Nanobody edits against bacterial dihydrofolate reductase

Target, dihydrofolate reductase: MSHLKITLIVAAAENNVIGKDNQMPWHLPNDFKYFKKNTLEHSVIMGRKTFEAIGKALPDRRNIVISRNQDFHHPDVDTANSLQEAILYCRDEREVFVIGGANIYEQTLPFAHKVLLTRVHTTIEGDAVFPVLNPEEWALESEEKHFADDRHAFDYTFQIFNRK

Starting nanobody binder (both chains numbered sequentially): QVQLVESGGRLVQTGGSLRLSCAASGDISRLDNMGWFRQAPGKEREFVAAISLSSGSAYYADSVAGRFTISRDNAKNTVALQMNSLKPEDTAIYYCAAVGKDSPPGYWDYWGQGTQVTVSS

Structure prediction before any mutation:
């Protein structure tokens, strides 16, 4: 296998909530710009519920959707039956991004090299959570704090974690 | 900016059919996809179906695949959900939703007020 880097990219509240009712519980335009900047021209891997929540294929990226349903087809996505198959699709690439949901993050974390974590500075109820990053396995490389404004209801911090 | 108005929800018998309609108005040129969600009492809102306004490509939740058909009428700025072989489990408030071309991931921008569908046994 090539030296494929597997990177998780996620926005999570202080209590690690990432979603409620199949939607992201906040609207952060600058986080979307950050997400787009990092993922453009790369493959993105997601679960079927995340694809449903996004509502469209992300432009200028290879969209890989994990679904066990053999009849799932969408003209703008590649379908994989498992995380392992999705990663195999990307074997000749330098970096692939995993964009959710909670089950896919949990399955991927043991193999991941990097986490781009947007910490949203609030606590919120939700049914989807991001796994806790063990500080003995993960090191904070950098962080960039941003404050709430007329377009952002919450403070947020872009954090980069690398596997030790 | 964009308004979505659903119609067509009513009481039907198990095995029956029903057609929901959603009319979009306002700045609809910004829209990429439209779709339907539903929420049953005591349950979380769930995806039902979506359609691309440009290509007409449709996508369905597993629970409704083969029974429901989503369609668009771009001349009338409407999207319809044809629901066949209805089951009591399909009882819910059905919401029309739309997502814009520039919308963030995981965020449907516009929502209707909902229309009640009740399927009796």
């Amino acid at each position: 296998m090539s030296h494929l880097k597997i990177t998780l990219i996620v926005a999570a509240a202080e209590n690690n909530v990432i979603g409620k009712d199949n939607q992201m519980p906040w609207h952060l335009p600058n986080d979307f710009k950050y997400f787009k900047k990092n993922t453009l021209e790369h493959s993105v891997i997601m679960g079927r519920k995340t694809f449903e929540a996004i509502g469209k294929a992300l432009p200028d990226r290879r969209n890989i959707v994990i679904s066990r349903n053999q009849d799932f087809h969408h003209p703008d996505v590649d379908t994989a039956n498992s995380l392992q198959e999705a990663i195999l699709y990307c074997r000749d690439e330098r970096e692939v991004f995993v964009i959710g949901g909670a089950n896919i993050y949990e399955q991927t974390l043991p193999f991941a090299h990097k986490v781009l974590l947007t910490r949203v500075h609030t606590t919120i109820e939700g049914d989807a959570v991001f796994p806790v990053l063990n500080p003995e396995e993960w090191a904070l490389e950098s962080e960039e704090k941003h404050f709430a404004d007329d377009r952002h209801a919450f403070d947020y911090t872009f954090q980069i974690f690398n596997r030790k | 900016q964009v308004q979505l108005v659903e119609s067509g929800g009513r009481l039907v018998q198990t095995g029956g059919s029903l057609r929901l309609s959603c009319a979009a108005s306002g700045d609809i040129s910004r829209l990429d996809n439209m779709g339907w969600f539903r929420q049953a009492p005591g349950k979380e809102r769930e995806f039902v179906a979506a359609i691309s306004l440009s290509s007409g490509s449709a996508y369905y939740a597993d629970s409704v695949a083969g029974r429901f058909t989503i369609s668009r009428d771009n001349a009338k700025n409407t999207v319809a959900l044809q629901m066949n072989s209805l089951k009591p489990e399909d009882t819910a408030i059905y919401y029309c939703a739309a997502v814009g071309k520039d919308s963030p991931p995981g965020y449907w921008d516009y929502w209707g007020q909902g229309t009640q569908v009740t399927v009796s046994s």

All structures and binding effects here are predictions from computer-built interfaces, not measurements.

1. Problem: In the binder, Y59 in CDR2 packs against target F51, E52 and H74, and P104 in CDR3 against target H27 and F32. True or false: Y59W+P104E would cost the binder some binding. Solution: False; predicted binding rises greatly, and this variant becomes the running best. W59 meets target F51, F72 and H74, while E104 keeps only F32. The larger ring may suit that aromatic patch, though neither edit is tested alone.

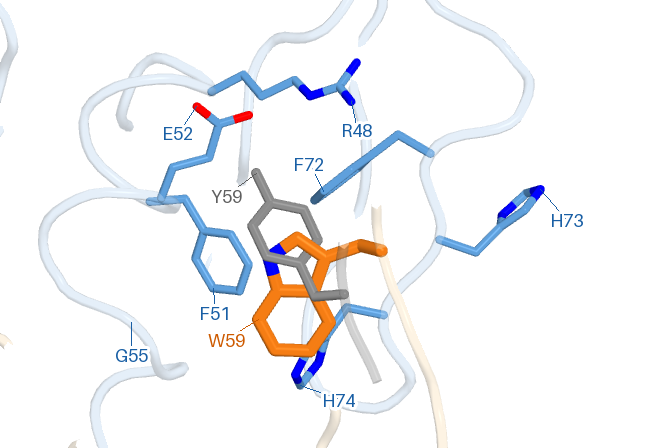
Y59W is shown near target F51, F72 and H74, with the old side chain gray, the new orange and target residues blue. Only one of the repeated predictions is pictured each time, with dashes for its possible hydrogen bonds; the text goes by what most predictions agree on, which may be fewer bonds.

2. Problem: The backbone of binder G100 in CDR3 hydrogen-bonds to target K56. Would G100P change binding relative to the running best? Solution: No, predicted binding is essentially the same, and the edit is set aside. P100 keeps the bond, so the loop apparently tolerates a stiffer residue here.

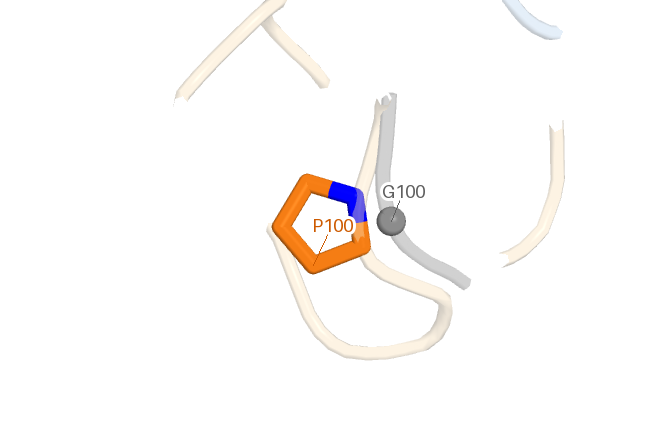
G100P is shown with no target residue close enough to draw.

3. Problem: Binder D32 in CDR1 grazes target K56, while Y107 in CDR3 packs against target M24 and hydrogen-bonds to W26's backbone. What does D32N+Y107S do to the interaction? Solution: It loosens the predicted interaction greatly and is dropped. N32 still grazes K56, but S107 only brushes target Q23, A53 and I54. Losing the ring's packing is the likelier cause.

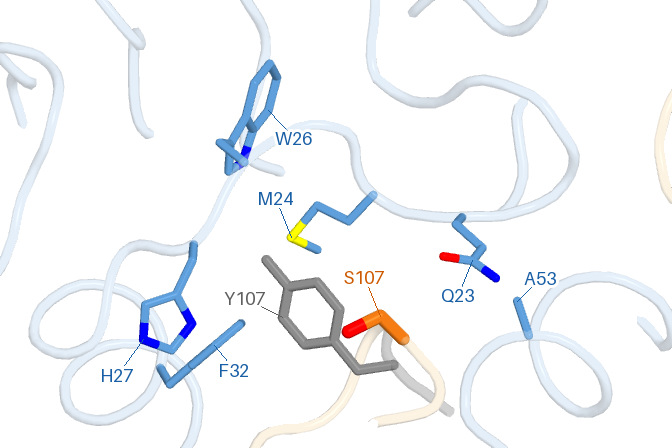
Y107S is shown near target M24, W26 and A53.

4. Problem: Binder V99 in CDR3 rests against target G55 and K56. True or false: V99Q would cost binding. Solution: True; predicted binding falls sharply, and valine stays. The model cannot place this variant reliably, so its contacts are unknown. A longer, polar side chain may fit poorly so near the target's backbone.

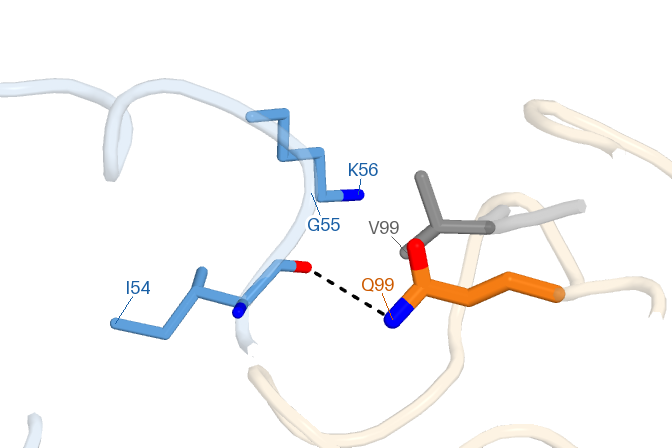
V99Q is shown beside target I54, G55 and K56.

5. Problem: Binder D102 in CDR3 lightly touches target K56, and Y107 contacts target M24 and W26. Would D102Y+Y107F bind any differently? Solution: No, the prediction barely moves, and neither edit is kept. Y102 remains peripheral, while F107 packs against target N22, Q23, M24 and A53. The ring at 107 seems to matter more than its hydroxyl.

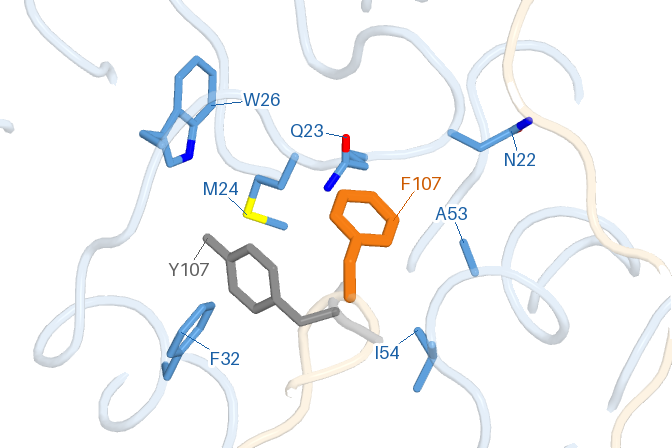
Y107F is shown among target N22, Q23, M24 and A53.

6. Problem: Binder N33 in CDR1 hydrogen-bonds to the backbone of target G55, and Y107 lies against target M24. What does N33D+Y107R do? Solution: It greatly weakens the predicted interaction and is discarded. No dependable pose emerges. Aspartate lacks asparagine's hydrogen-bond donor, and arginine replaces a packed ring with a charge, so either could be responsible.

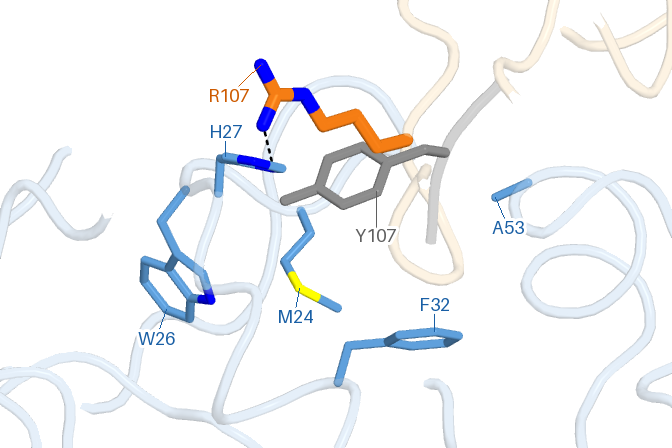
Y107R is shown near target M24, W26 and H27.

7. Problem: Binder V99 contacts target G55 and K56, and E104 contacts target F32. True or false: V99F+E104D would cost binding. Solution: True; the predicted loss is large, and both edits are dropped. The binding pose is uncertain. Since glutamine also fares badly at 99, crowding there is plausible, although the shorter acid at 104 may contribute.

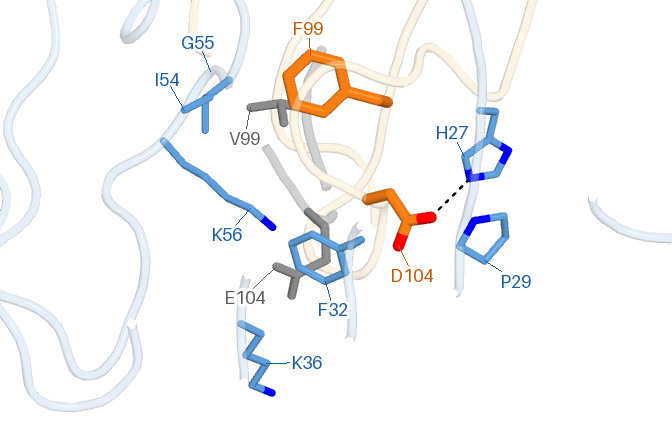
V99F and E104D are shown with target F32, K36, G55 and K56.

8. Problem: Binder S103 in CDR3 makes a backbone hydrogen bond to target K56. Would S103A alter binding? Solution: No, predicted binding holds, and the running best stands. A103 only skims K56, suggesting that the bond and the serine hydroxyl add little.

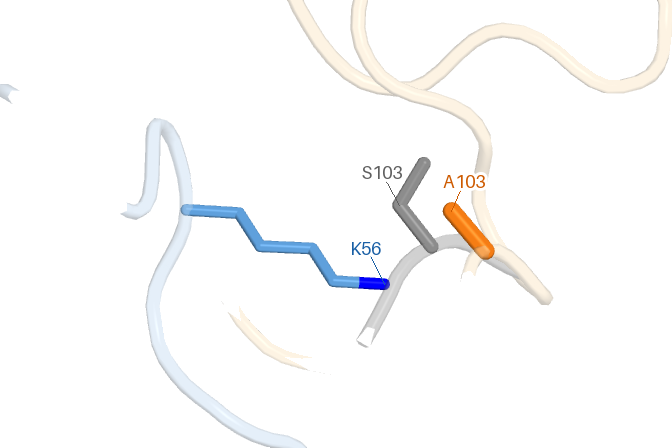
S103A is shown beside target K56.

9. Problem: Binder S103 bonds to target K56, and P105 in CDR3 packs against target F35 and L58. What does S103P+P105I do? Solution: Nothing notable in the prediction, so neither edit carries forward. P103 grazes K56 and I105 settles against target F32, perhaps trading one hydrophobic contact for another.

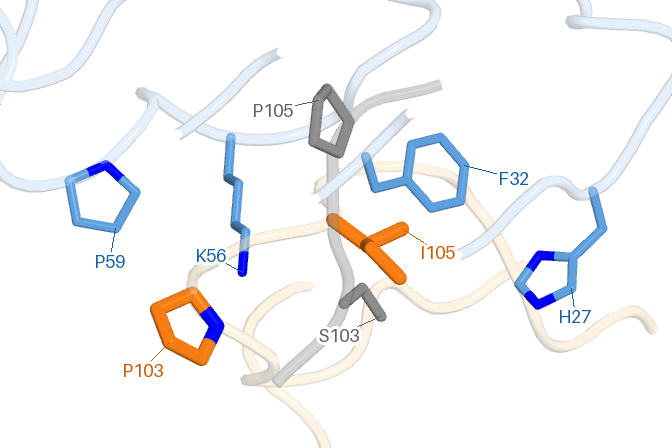
S103P and P105I are shown near target F32, K56 and P59, with the old binder laid onto the new pose.

10. Problem: Binder S57 in CDR2 touches target P75, and P105 touches target F35 and L58. True or false: S57N+P105V would cost binding. Solution: False; predicted binding is retained, though the variant is not adopted. N57 keeps P75, and V105 meets target F32 and F35, probably a similar nonpolar fit. Salt bridges appear from binder D32 and E104 to target K56 and K36, respectively, without net benefit.

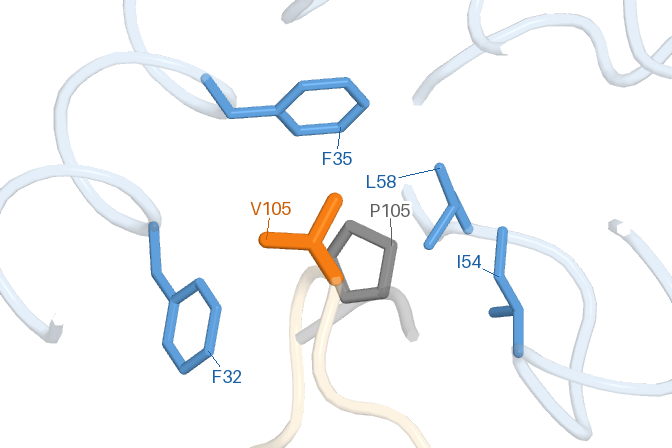
P105V is shown among target F32, F35, I54 and L58.

11. Problem: Binder S57 sits against target P75. Would S57R bind any differently? Solution: Yes, more weakly by prediction, so serine stays. R57 still touches P75. Binder W59 loses target F72, but that also happens in variants that hold steady, so the contacts do not explain the decline.

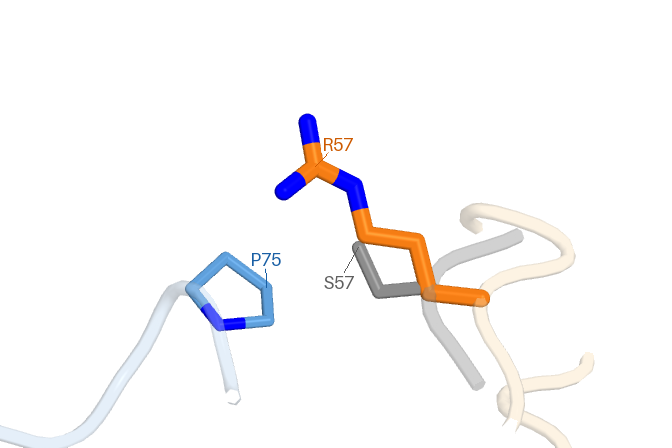
S57R is shown beside target P75.

12. Problem: Binder S103 hydrogen-bonds through its backbone to target K56. What does S103D do? Solution: It tightens the predicted interaction and gives a new running best. D103 makes only slight contact with K56, so direct contacts offer little explanation. Since alanine brings no gain, attraction between the acid and nearby basic target residues is a reasonable guess.

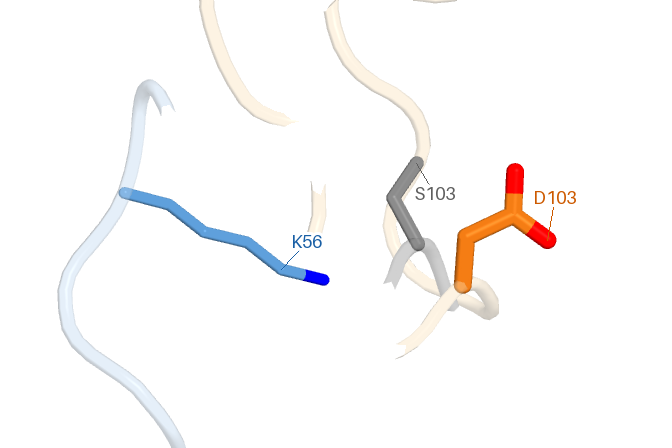
S103D is shown next to target K56.

13. Problem: Binder W108 in CDR3 hydrogen-bonds to the backbone of target E52 and packs against A53 and G55. True or false: W108N would cost binding. Solution: True; predicted binding drops steeply, and tryptophan stays. The variant has no trustworthy pose. Asparagine can donate a hydrogen bond but probably lacks the indole's reach and broad packing face.

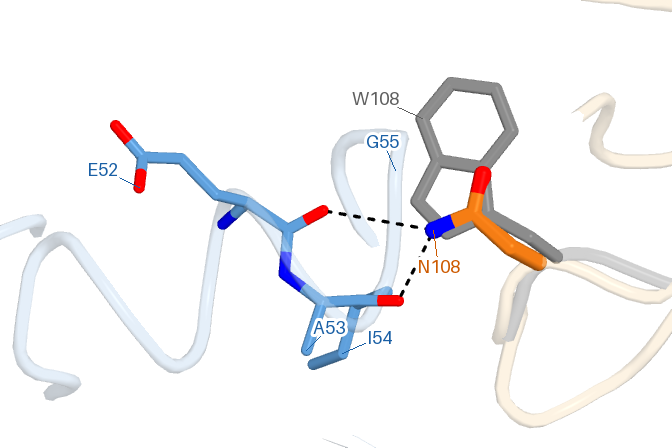
W108N is shown with target E52, A53, I54 and G55.

14. Problem: Binder P105 now packs against target F32 and F35, while its neighbor G106 brushes target I54 and K56. Would P105R+G106R change binding? Solution: Yes, predicted binding is stronger, and this becomes the running best. R105 keeps F32, and R106 packs against target F35, I54 and L58. Binder Y107 shifts to target F32 and hydrogen-bonds to H27. The aliphatic stem of R106 may fill space that glycine leaves empty, though the edits are not separated.

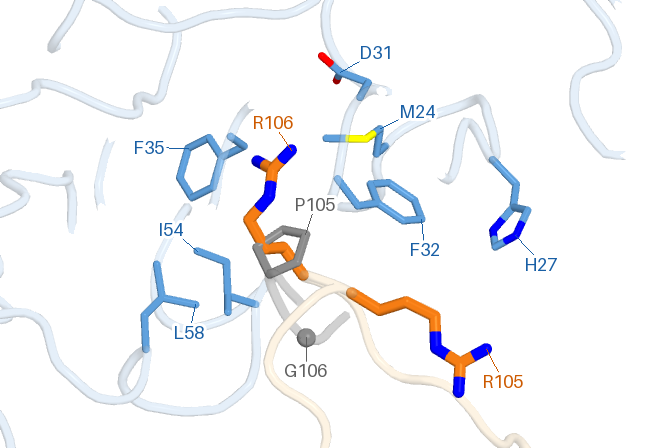
P105R and G106R are shown among target F32, F35, I54 and L58.

15. Problem: Binder D32 grazes target K56, and R105 lies against target F32. What does D32G+R105S do? Solution: The predicted interaction holds, and the running best is unchanged. G32 makes no lasting contact, while S105 still touches F32. Arginine thus looks dispensable at 105, hinting that R106 matters more.

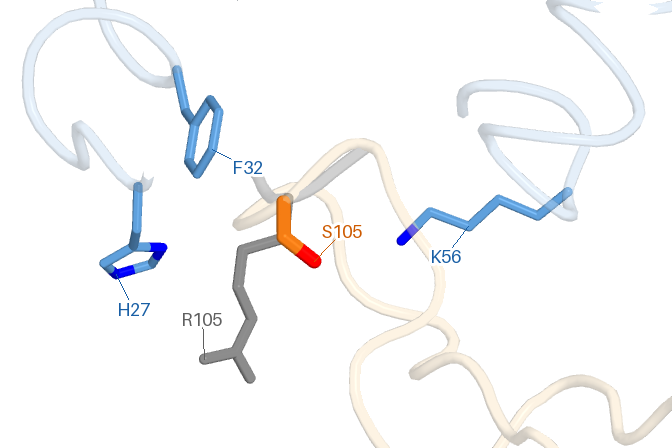
R105S is shown near target H27, F32 and K56.

16. Problem: Binder A58 in CDR2 just reaches target H73, and R105 packs against target F32. True or false: A58M+R105D would cost binding. Solution: True; predicted binding falls, and the pair is dropped. M58 stays marginal, while D105 leaves F32 and forms a backbone hydrogen bond to target K56. Binder Y107 loses its H27 bond and F32 packing. Another acid after D102, D103 and E104 may rearrange the loop, though methionine could share the blame.

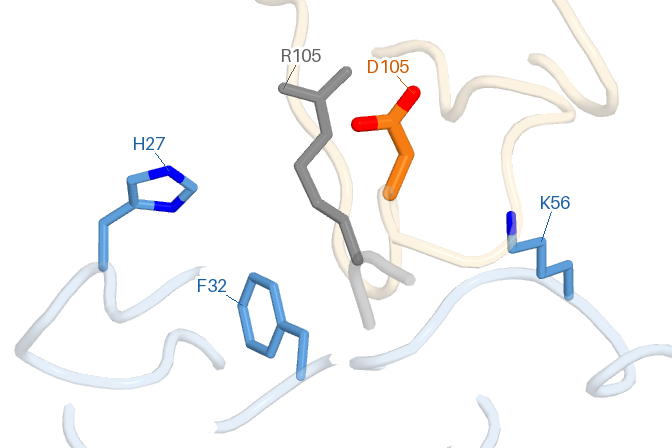
R105D is shown with target H27, F32 and K56.

The overall best is variant 14, carrying Y59W, S103D, P104E, P105R and G106R. It has a confidently modelled interface and is predicted to bind far better than the start.

Final sequence: QVQLVESGGRLVQTGGSLRLSCAASGDISRLDNMGWFRQAPGKEREFVAAISLSSGSAWYADSVAGRFTISRDNAKNTVALQMNSLKPEDTAIYYCAAVGKDDERRYWDYWGQGTQVTVSS

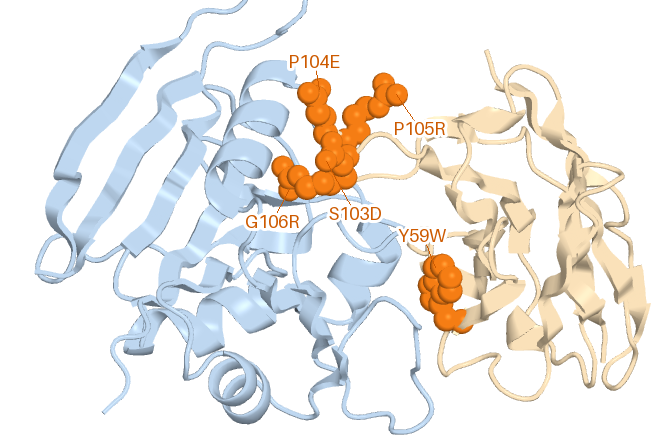
The final complex is shown with the target pale blue, the binder pale orange and the changed side chains as orange spheres.

For this target, the predictions favor a binder that grips the stretch from target E52 to K56, with tryptophan at binder 108, compact valine at 99 and, less certainly, asparagine at 33. They favor an aromatic ring at 107 and an acid at 103, which in the final model forms salt bridges with target K36 and R61. Paired edits also support tryptophan at 59 against target F51, F72 and H74, and a long side chain at 106 against target F35, I54 and L58. Binder framework residue D62 pairs with target R48, but its contribution is untested.

Binder positions 32, 100, 102 and 105 appear more forgiving. The predictions argue against enlarging 99, shrinking 108 or placing arginine at 57 and, on evidence from paired edits only, against removing the ring at 107 or putting an acid at 105.